Reshaping a minibinder against a DUF1851 protein

The target was a DUF1851 domain-containing protein from the bacterial family Sphingomonadaceae. Its site consisted of a helical surface, the loops around it and an arginine from a nearby strand.

The target sequence: MTVTLVEAVRDGWGWQGIDPEAVLAVSPFGHLIVCDQAGAFWYLDPELRSLERIASDEAGLFAYMNDPEVREVWLAEALVERARAAIGPPGEGRCYSLSIPALLRGDYASNDFWHPPVNELIGAMGDIERQTRDLPDGSVVKLKVKD

The starting minibinder, 71 residues long: MVKVIVNIGGVKIELSADGIEEKEFKKIIEDIMKLINFKTKEDIIAFAYLIYKAINEKGLKIKIKIEPEEN

Structure prediction before any mutation:
């Protein structure tokens, strides 16, 4: 682990226009609340690979985080309980993540979890989103392996 | 450094890692490809995530380059 979480946000997500000043909170599954240099607040979801500007001030942030649907996603209590039972709590600087993406499986039923480093997960998912946002859908599979 | 290139539906994916033997790296990639029925770009993203996870769990770093193949 060689970069700070603010650096990971800048490196992986700065292409979307965020200039992060601080990461204010990290959810159990690695979602972030980020404050930018202009005092705005952002929600970063590494699983969905989304970054949203959610408030221009603290009052707006408070209102956003008190929305029951937002709180349910942030806390993820049922999923956290299952992950903790299956693999235990994450160590410092780590979060829970599904071993197989929910979109690939079509559900959240698996008890197969892992503890990625938060900074690496955030950086990797931002980089993946940057590289995949303009890709075409569907195609014929061709496998090439190069030494 | 070991580099493996996979072409999936006109998408070129270049996977680079140090500290792993080529045969082992290729086996990981092949096993993960078997898990995915590639239809949409979300399947490409899932592939990249699974590769990242597999290599990270070995304590190694991975570089993943994804781009459309020129037609």
């Amino acid at each position: 682990m060689t970069v700070t979480l603010v650096e990971a946000v800048r490196d992986g997500w700065g292409w979307q226009g965020i200039d992060p000043e601080a990461v204010l909170a990290v959810s159990p599954f690695g979602h972030l609340i980020v404050c930018d240099q202009a005092g705005a607040f952002w929600y970063l979801d590494p699983e969905l690979r989304s970054l949203e500007r959610i408030a221009s001030d603290e009052a707006g942030l408070f209102a956003y985080m008190n929305d029951p649907e937002v709180r349910e996603v942030w806390l993820a209590e049922a999923l956290v309980e299952r992950a903790r039972a299956a693999i235990g709590p994450p160590g410092e600087g780590r979060c829970y993540s599904l071993s197989i993406p929910a979109l690939l499986r079509g559900d959240y039923a698996s008890n197969d979890f892992w503890h990625p480093p938060v900074n690496e997960l955030i950086g990797a998912m931002g980089d993946i989103e940057r590289q995949t946002r303009d890709l075409p859908d569907g195609s014929v599979v061709k496998l090439k392996v190069k030494d | 450094m070991v580099k493996v290139i996979v072409n999936i539906g006109g998408v070129k994916i270049e996977l680079s890692a140090d500290g792993i033997e080529e045969k082992e790296f290729k086996k990981i990639i092949e096993d993960i490809m078997k898990l995915i029925n590639f239809k949409t770009k979300e399947d490409i993203i899932a592939f990249a995530y699974l590769i990242y996870k597999a290599i990270n769990e070995k304590g190694l770093k991975i570089k993943i380059k994804i781009e459309p193949e020129e037609n």

Nothing here was measured in the laboratory; all structures and effects on binding were computational predictions.

The binder's second helix lay across the target's Pro101, Trp114 and Ile128, and its third strand made backbone hydrogen bonds to the target's Gln131. Each mutant was built on the best design so far and compared with it.

The first mutant, N7H/E22Q, left predicted affinity about the same. In the binder's first strand, Asn7 had made no lasting contact, whereas histidine lay against the target's Lys144 and Lys146 and shared a backbone hydrogen bond with Lys144. Position 22, in the first helix, stayed clear of the target. Neither substitution was kept.

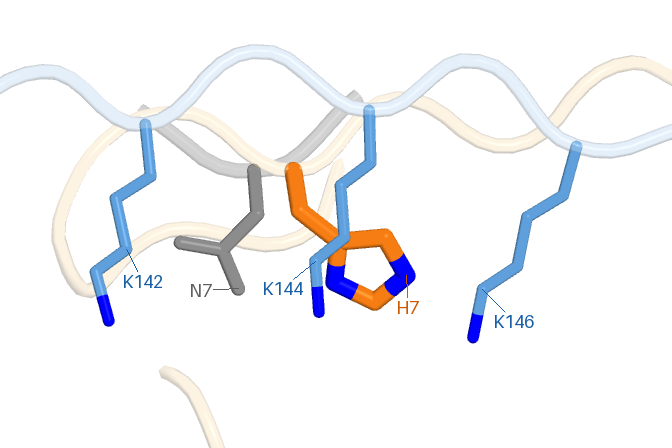
N7H beside the target's Lys142, Lys144 and Lys146, with the old side chain gray, the new one orange and target residues blue. These views use one predicted model apiece and draw its polar contacts as dashes; the text goes by what most predictions agree on, which may be fewer bonds.

K65D also came out level in the prediction and was dropped. Lysine and aspartate both just grazed the target's Gln131, suggesting that charge mattered little at this spot in the third strand.

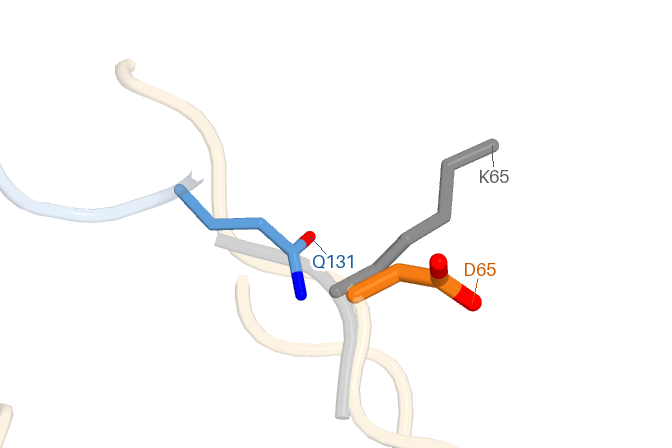
K65D near the target's Gln131.

With I5T/F38Y, the model saw no real difference. Unlike isoleucine, threonine in the first strand met the target's Lys146 and formed a backbone hydrogen bond with it, while its neighbors reached the target's Lys144 and Val145. Loop position 38 went from no steady contact to brushing the target's Val141. These extra contacts brought no evident advantage, and the starting design stayed.

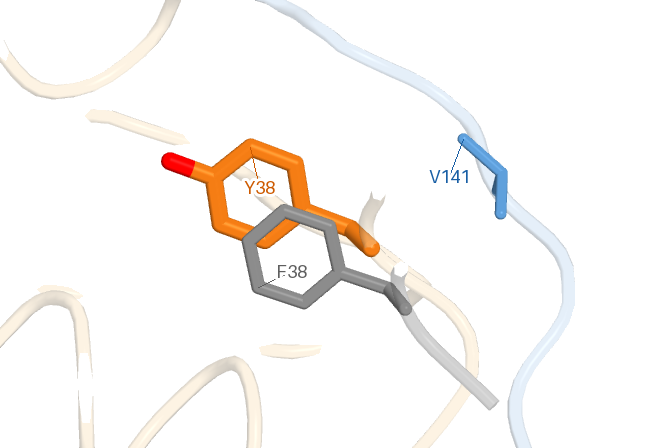
F38Y near the target's Val141.

I45L was a far poorer predicted binder. In the second helix, Ile45 had nestled against the target's Arg49, Ile128 and Thr132, but leucine retained only Arg49. The binder's Lys41 also lost its hydrogen bond to the target's Thr132 backbone. Leucine is the same size as isoleucine but branches one carbon farther out, so shape was the likely problem.

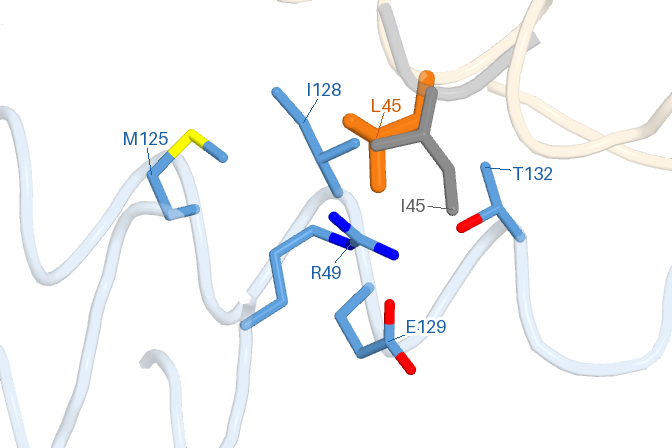
I45L among the target's Arg49, Met125, Ile128, Glu129 and Thr132.

For I5M/K41W, predicted affinity decreased sharply. Position 5 made no lasting contact before or after. Lys41, in the second helix, had hydrogen-bonded to the backbone of the target's Thr132 and Arg133. Tryptophan kept its contact with the target's Leu135 and added Asp137, but made neither bond. A bulky, uncharged ring may have suited this polar spot badly, although it was never tried alone.

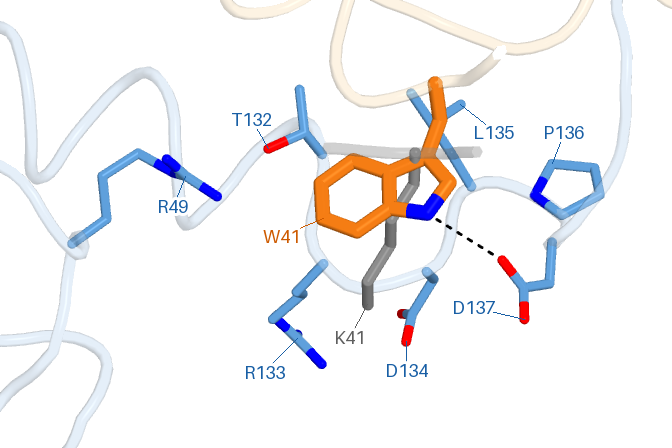
K41W beside the target's Arg49 and the stretch from Thr132 to Asp137.

Y49W came out far behind in the prediction. The binder's Tyr49, in the middle of the second helix, had hydrogen-bonded to the target's Ser97, Trp114 and Leu98 backbone while resting on Pro101 and Met125. Tryptophan lay against the target's Trp114, Leu121 and Met125 but lost those bonds. This pocket appeared to need a hydroxyl as well as an aromatic ring.

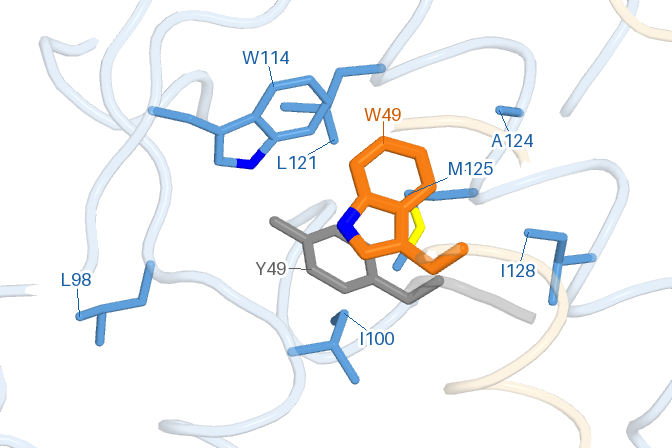
Y49W among the target's Leu98, Ile100, Trp114, Leu121, Ala124, Met125 and Ile128.

K41R/E42L was about as likely to bind, by the model, and was not kept. Arginine lay along the target's Thr132 and Leu135 without lysine's backbone hydrogen bonds. Next door, leucine gave up the salt bridge from the binder's Glu42 to the target's Arg49. Those polar links therefore seemed dispensable in this combination, and the trouble with tryptophan at 41 may have been its bulk or lack of charge.

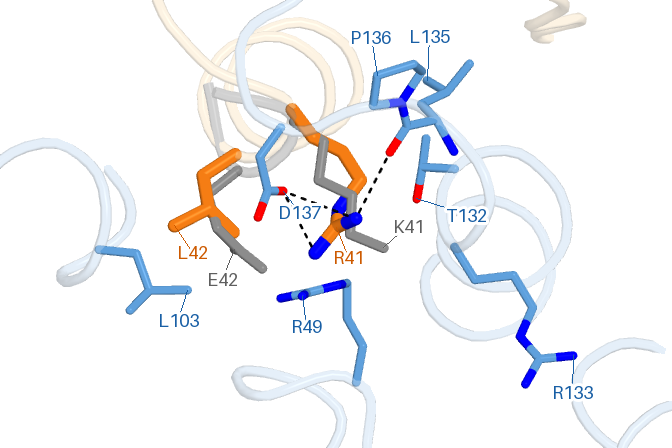
K41R/E42L near the target's Arg49, Leu103, Thr132, Arg133 and Leu135 to Asp137.

I5D/E22H made little difference to predicted affinity. Neither binder position held a contact with the target before or after, and the starting design again remained.

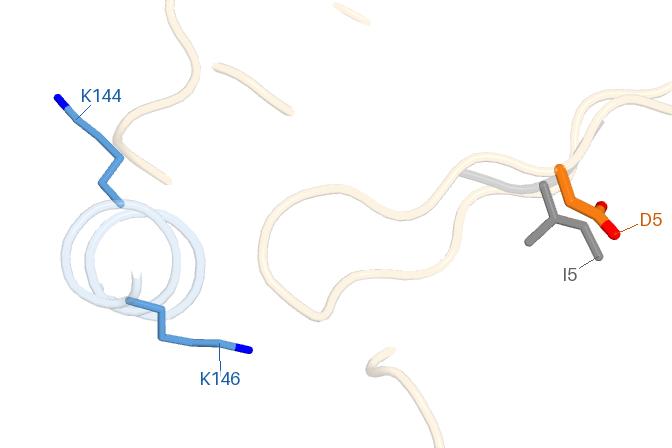
I5D with the target's Lys144 and Lys146.

A46S/E69I was a better predicted binder and became the best design so far. Ala46, in the second helix, had only skimmed the target's Pro101 and Leu104, whereas serine settled against Leu104. Position 69, in the binder's tail, stayed off the target. The slightly larger serine may have filled a gap, but the two substitutions were not separated, and both were carried forward.

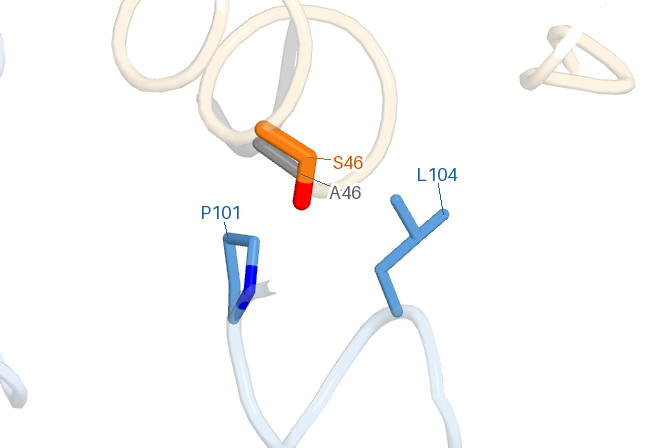
A46S beside the target's Pro101 and Leu104.

L50K/I66V was much less likely to bind, by the model. Leu50, in the second helix, had covered the target's nonpolar Ile100 and Pro101, and lysine traded these for a hydrogen bond to Ser99. In the third strand, valine preserved Ile66's backbone bond to the target's Gln131 and contact with Thr132, but no longer packed against Gln131. The binder also lost its hold on the target's Leu104 and Ile128. Putting a charge on an oily patch was a plausible cause, though valine may have contributed.

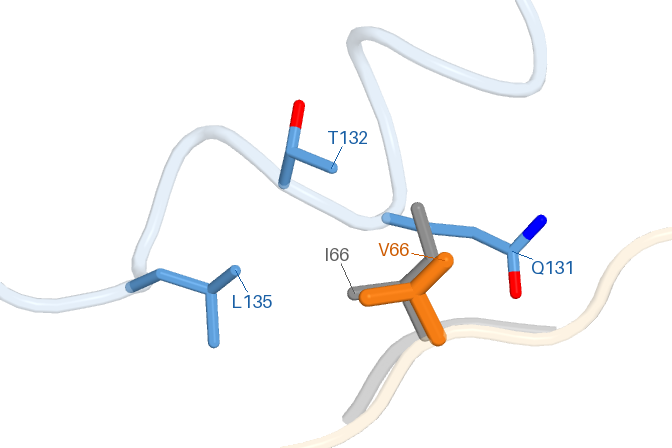
I66V beside the target's Gln131, Thr132 and Leu135.

K53L caused a large decrease in predicted affinity. In the second helix, leucine touched the target's Ser99 and Trp114 just as lysine had, so its own contacts did not explain the result. Nearby, however, the binder's Tyr49 and Leu50 lost the target's Pro101, and its Tyr52 lost Trp114. Lysine's long, flexible chain may have let the helix seat more closely.

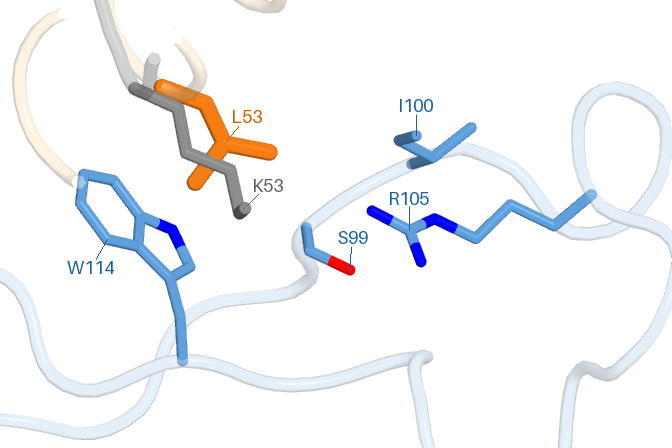
K53L near the target's Ser99, Ile100, Arg105 and Trp114.

I36Y/F38M came out behind in the prediction. In the loop before the second helix, Ile36 had leaned on the target's Leu104. Tyrosine did not, and the binder's Ser46 lost that contact too. Methionine at 38, like phenylalanine, only brushed the target's Val140. Uncovering Leu104 seemed the likelier cost, though the pair was only tried together.

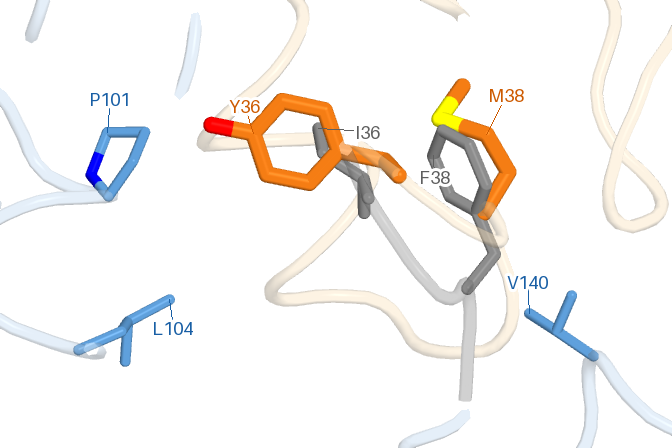
I36Y/F38M with the target's Pro101, Leu104 and Val140.

F38N/L50Y was a much poorer predicted binder. Asparagine lost the faint contact with the target's Val140, and tyrosine at 50 met Ser99 instead of Ile100 and Pro101. The binder's Ile36 and Ser46 again came away from the target's Leu104. Both replacements of Leu50 had thus abandoned the same nonpolar patch, suggesting that leucine fitted it well, although each came with a second substitution.

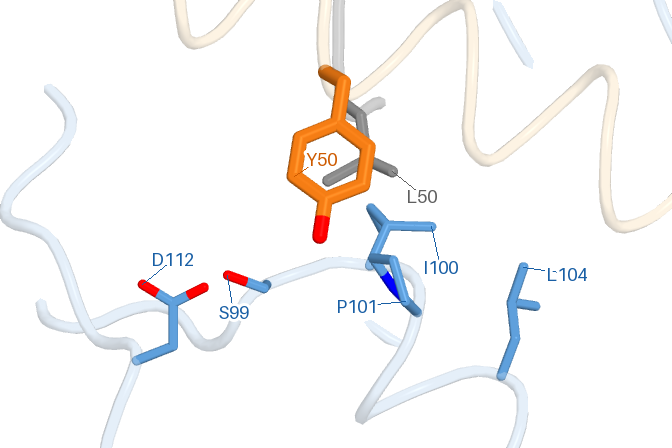
L50Y near the target's Ser99, Ile100, Pro101, Leu104 and Asp112.

With G10S/I45V, predicted affinity increased, and both substitutions entered the best design so far. Where Gly10 had made no steady contact, serine in the binder's first loop formed a backbone hydrogen bond with the target's Ser139. Valine at 45 retained the target's Arg49, Ile128 and Thr132. Like isoleucine and unlike leucine, valine branches at the beta carbon, which may be the shape this pocket accepts. The gain could not be assigned to either change alone.

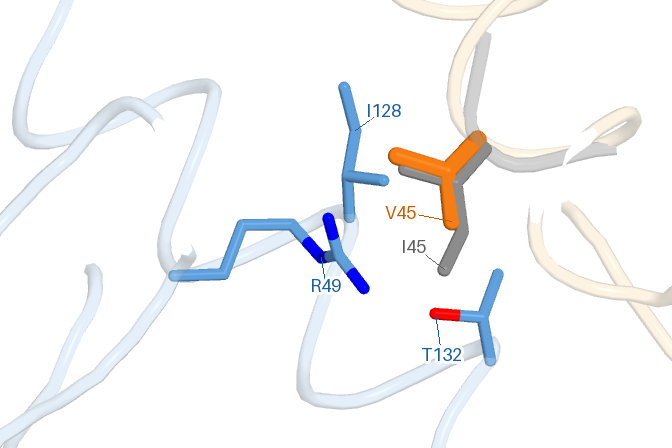
I45V against the target's Arg49, Ile128 and Thr132.

K65H left the prediction essentially unchanged and was set aside. Histidine, like lysine and aspartate before it, had only a glancing contact with the target's Gln131.

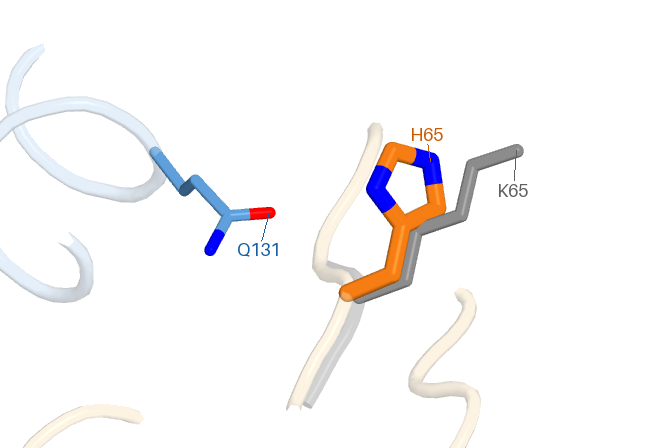
K65H near the target's Gln131.

N56S came out ahead in the prediction and became the best design so far. Late in the second helix, both asparagine and serine rested on the target's Trp114 and hydrogen-bonded to its Glu120. The contacts offered no explanation, though serine may have made the same bond with less crowding.

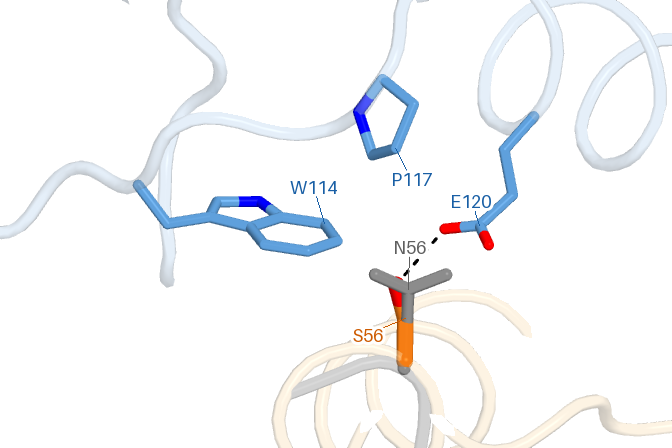
N56S beside the target's Trp114, Pro117 and Glu120.

K39R was neither a better nor a poorer predicted binder and was not kept. This loop lysine had grazed the target's Asp137 and Val140, and arginine preserved the charge while adding only a light touch on Val141.

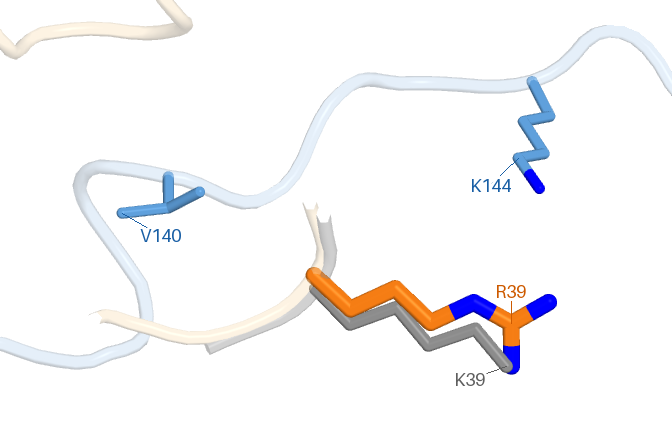
K39R with the target's Val140 and Lys144.

The best design overall therefore carried G10S/I45V/A46S/N56S/E69I. It was a far better predicted binder than the starting design, and its interface was modelled with confidence.

Its sequence: MVKVIVNIGSVKIELSADGIEEKEFKKIIEDIMKLINFKTKEDIVSFAYLIYKAISEKGLKIKIKIEPIEN

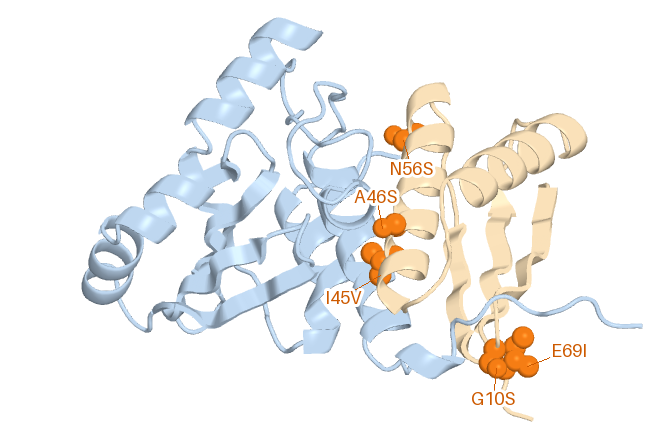
The whole final complex, with the target pale blue, the binder pale orange and the side chains that differ from the start as orange spheres.

For this target, the predictions favored a binder anchored by its second helix. They preferred tyrosine at binder position 49, hydrogen-bonding to the target's Ser97, Leu98 and Trp114, and lysine at 53 against Trp114. At 56 they preferred serine, a small donor to the target's Glu120, and at 45 a beta-branched side chain against the target's Ile128 and Thr132. The binder's Tyr52 also made extensive contacts but was never varied.

Less directly, paired substitutions supported leucine at binder position 50 and isoleucine at 36 over the target's Pro101 and Leu104, lysine or arginine at 41, and serines at 10 and 46. Binder positions 5, 22, 39 and 65 looked tolerant. The predictions argued against leucine at 45 or 53 and tryptophan at 49, and more tentatively against tryptophan at 41, tyrosine at 36, and lysine or tyrosine at 50. Overall, they favored small adjustments that preserved the fit of the helix over added bulk or extra contacts at the rim.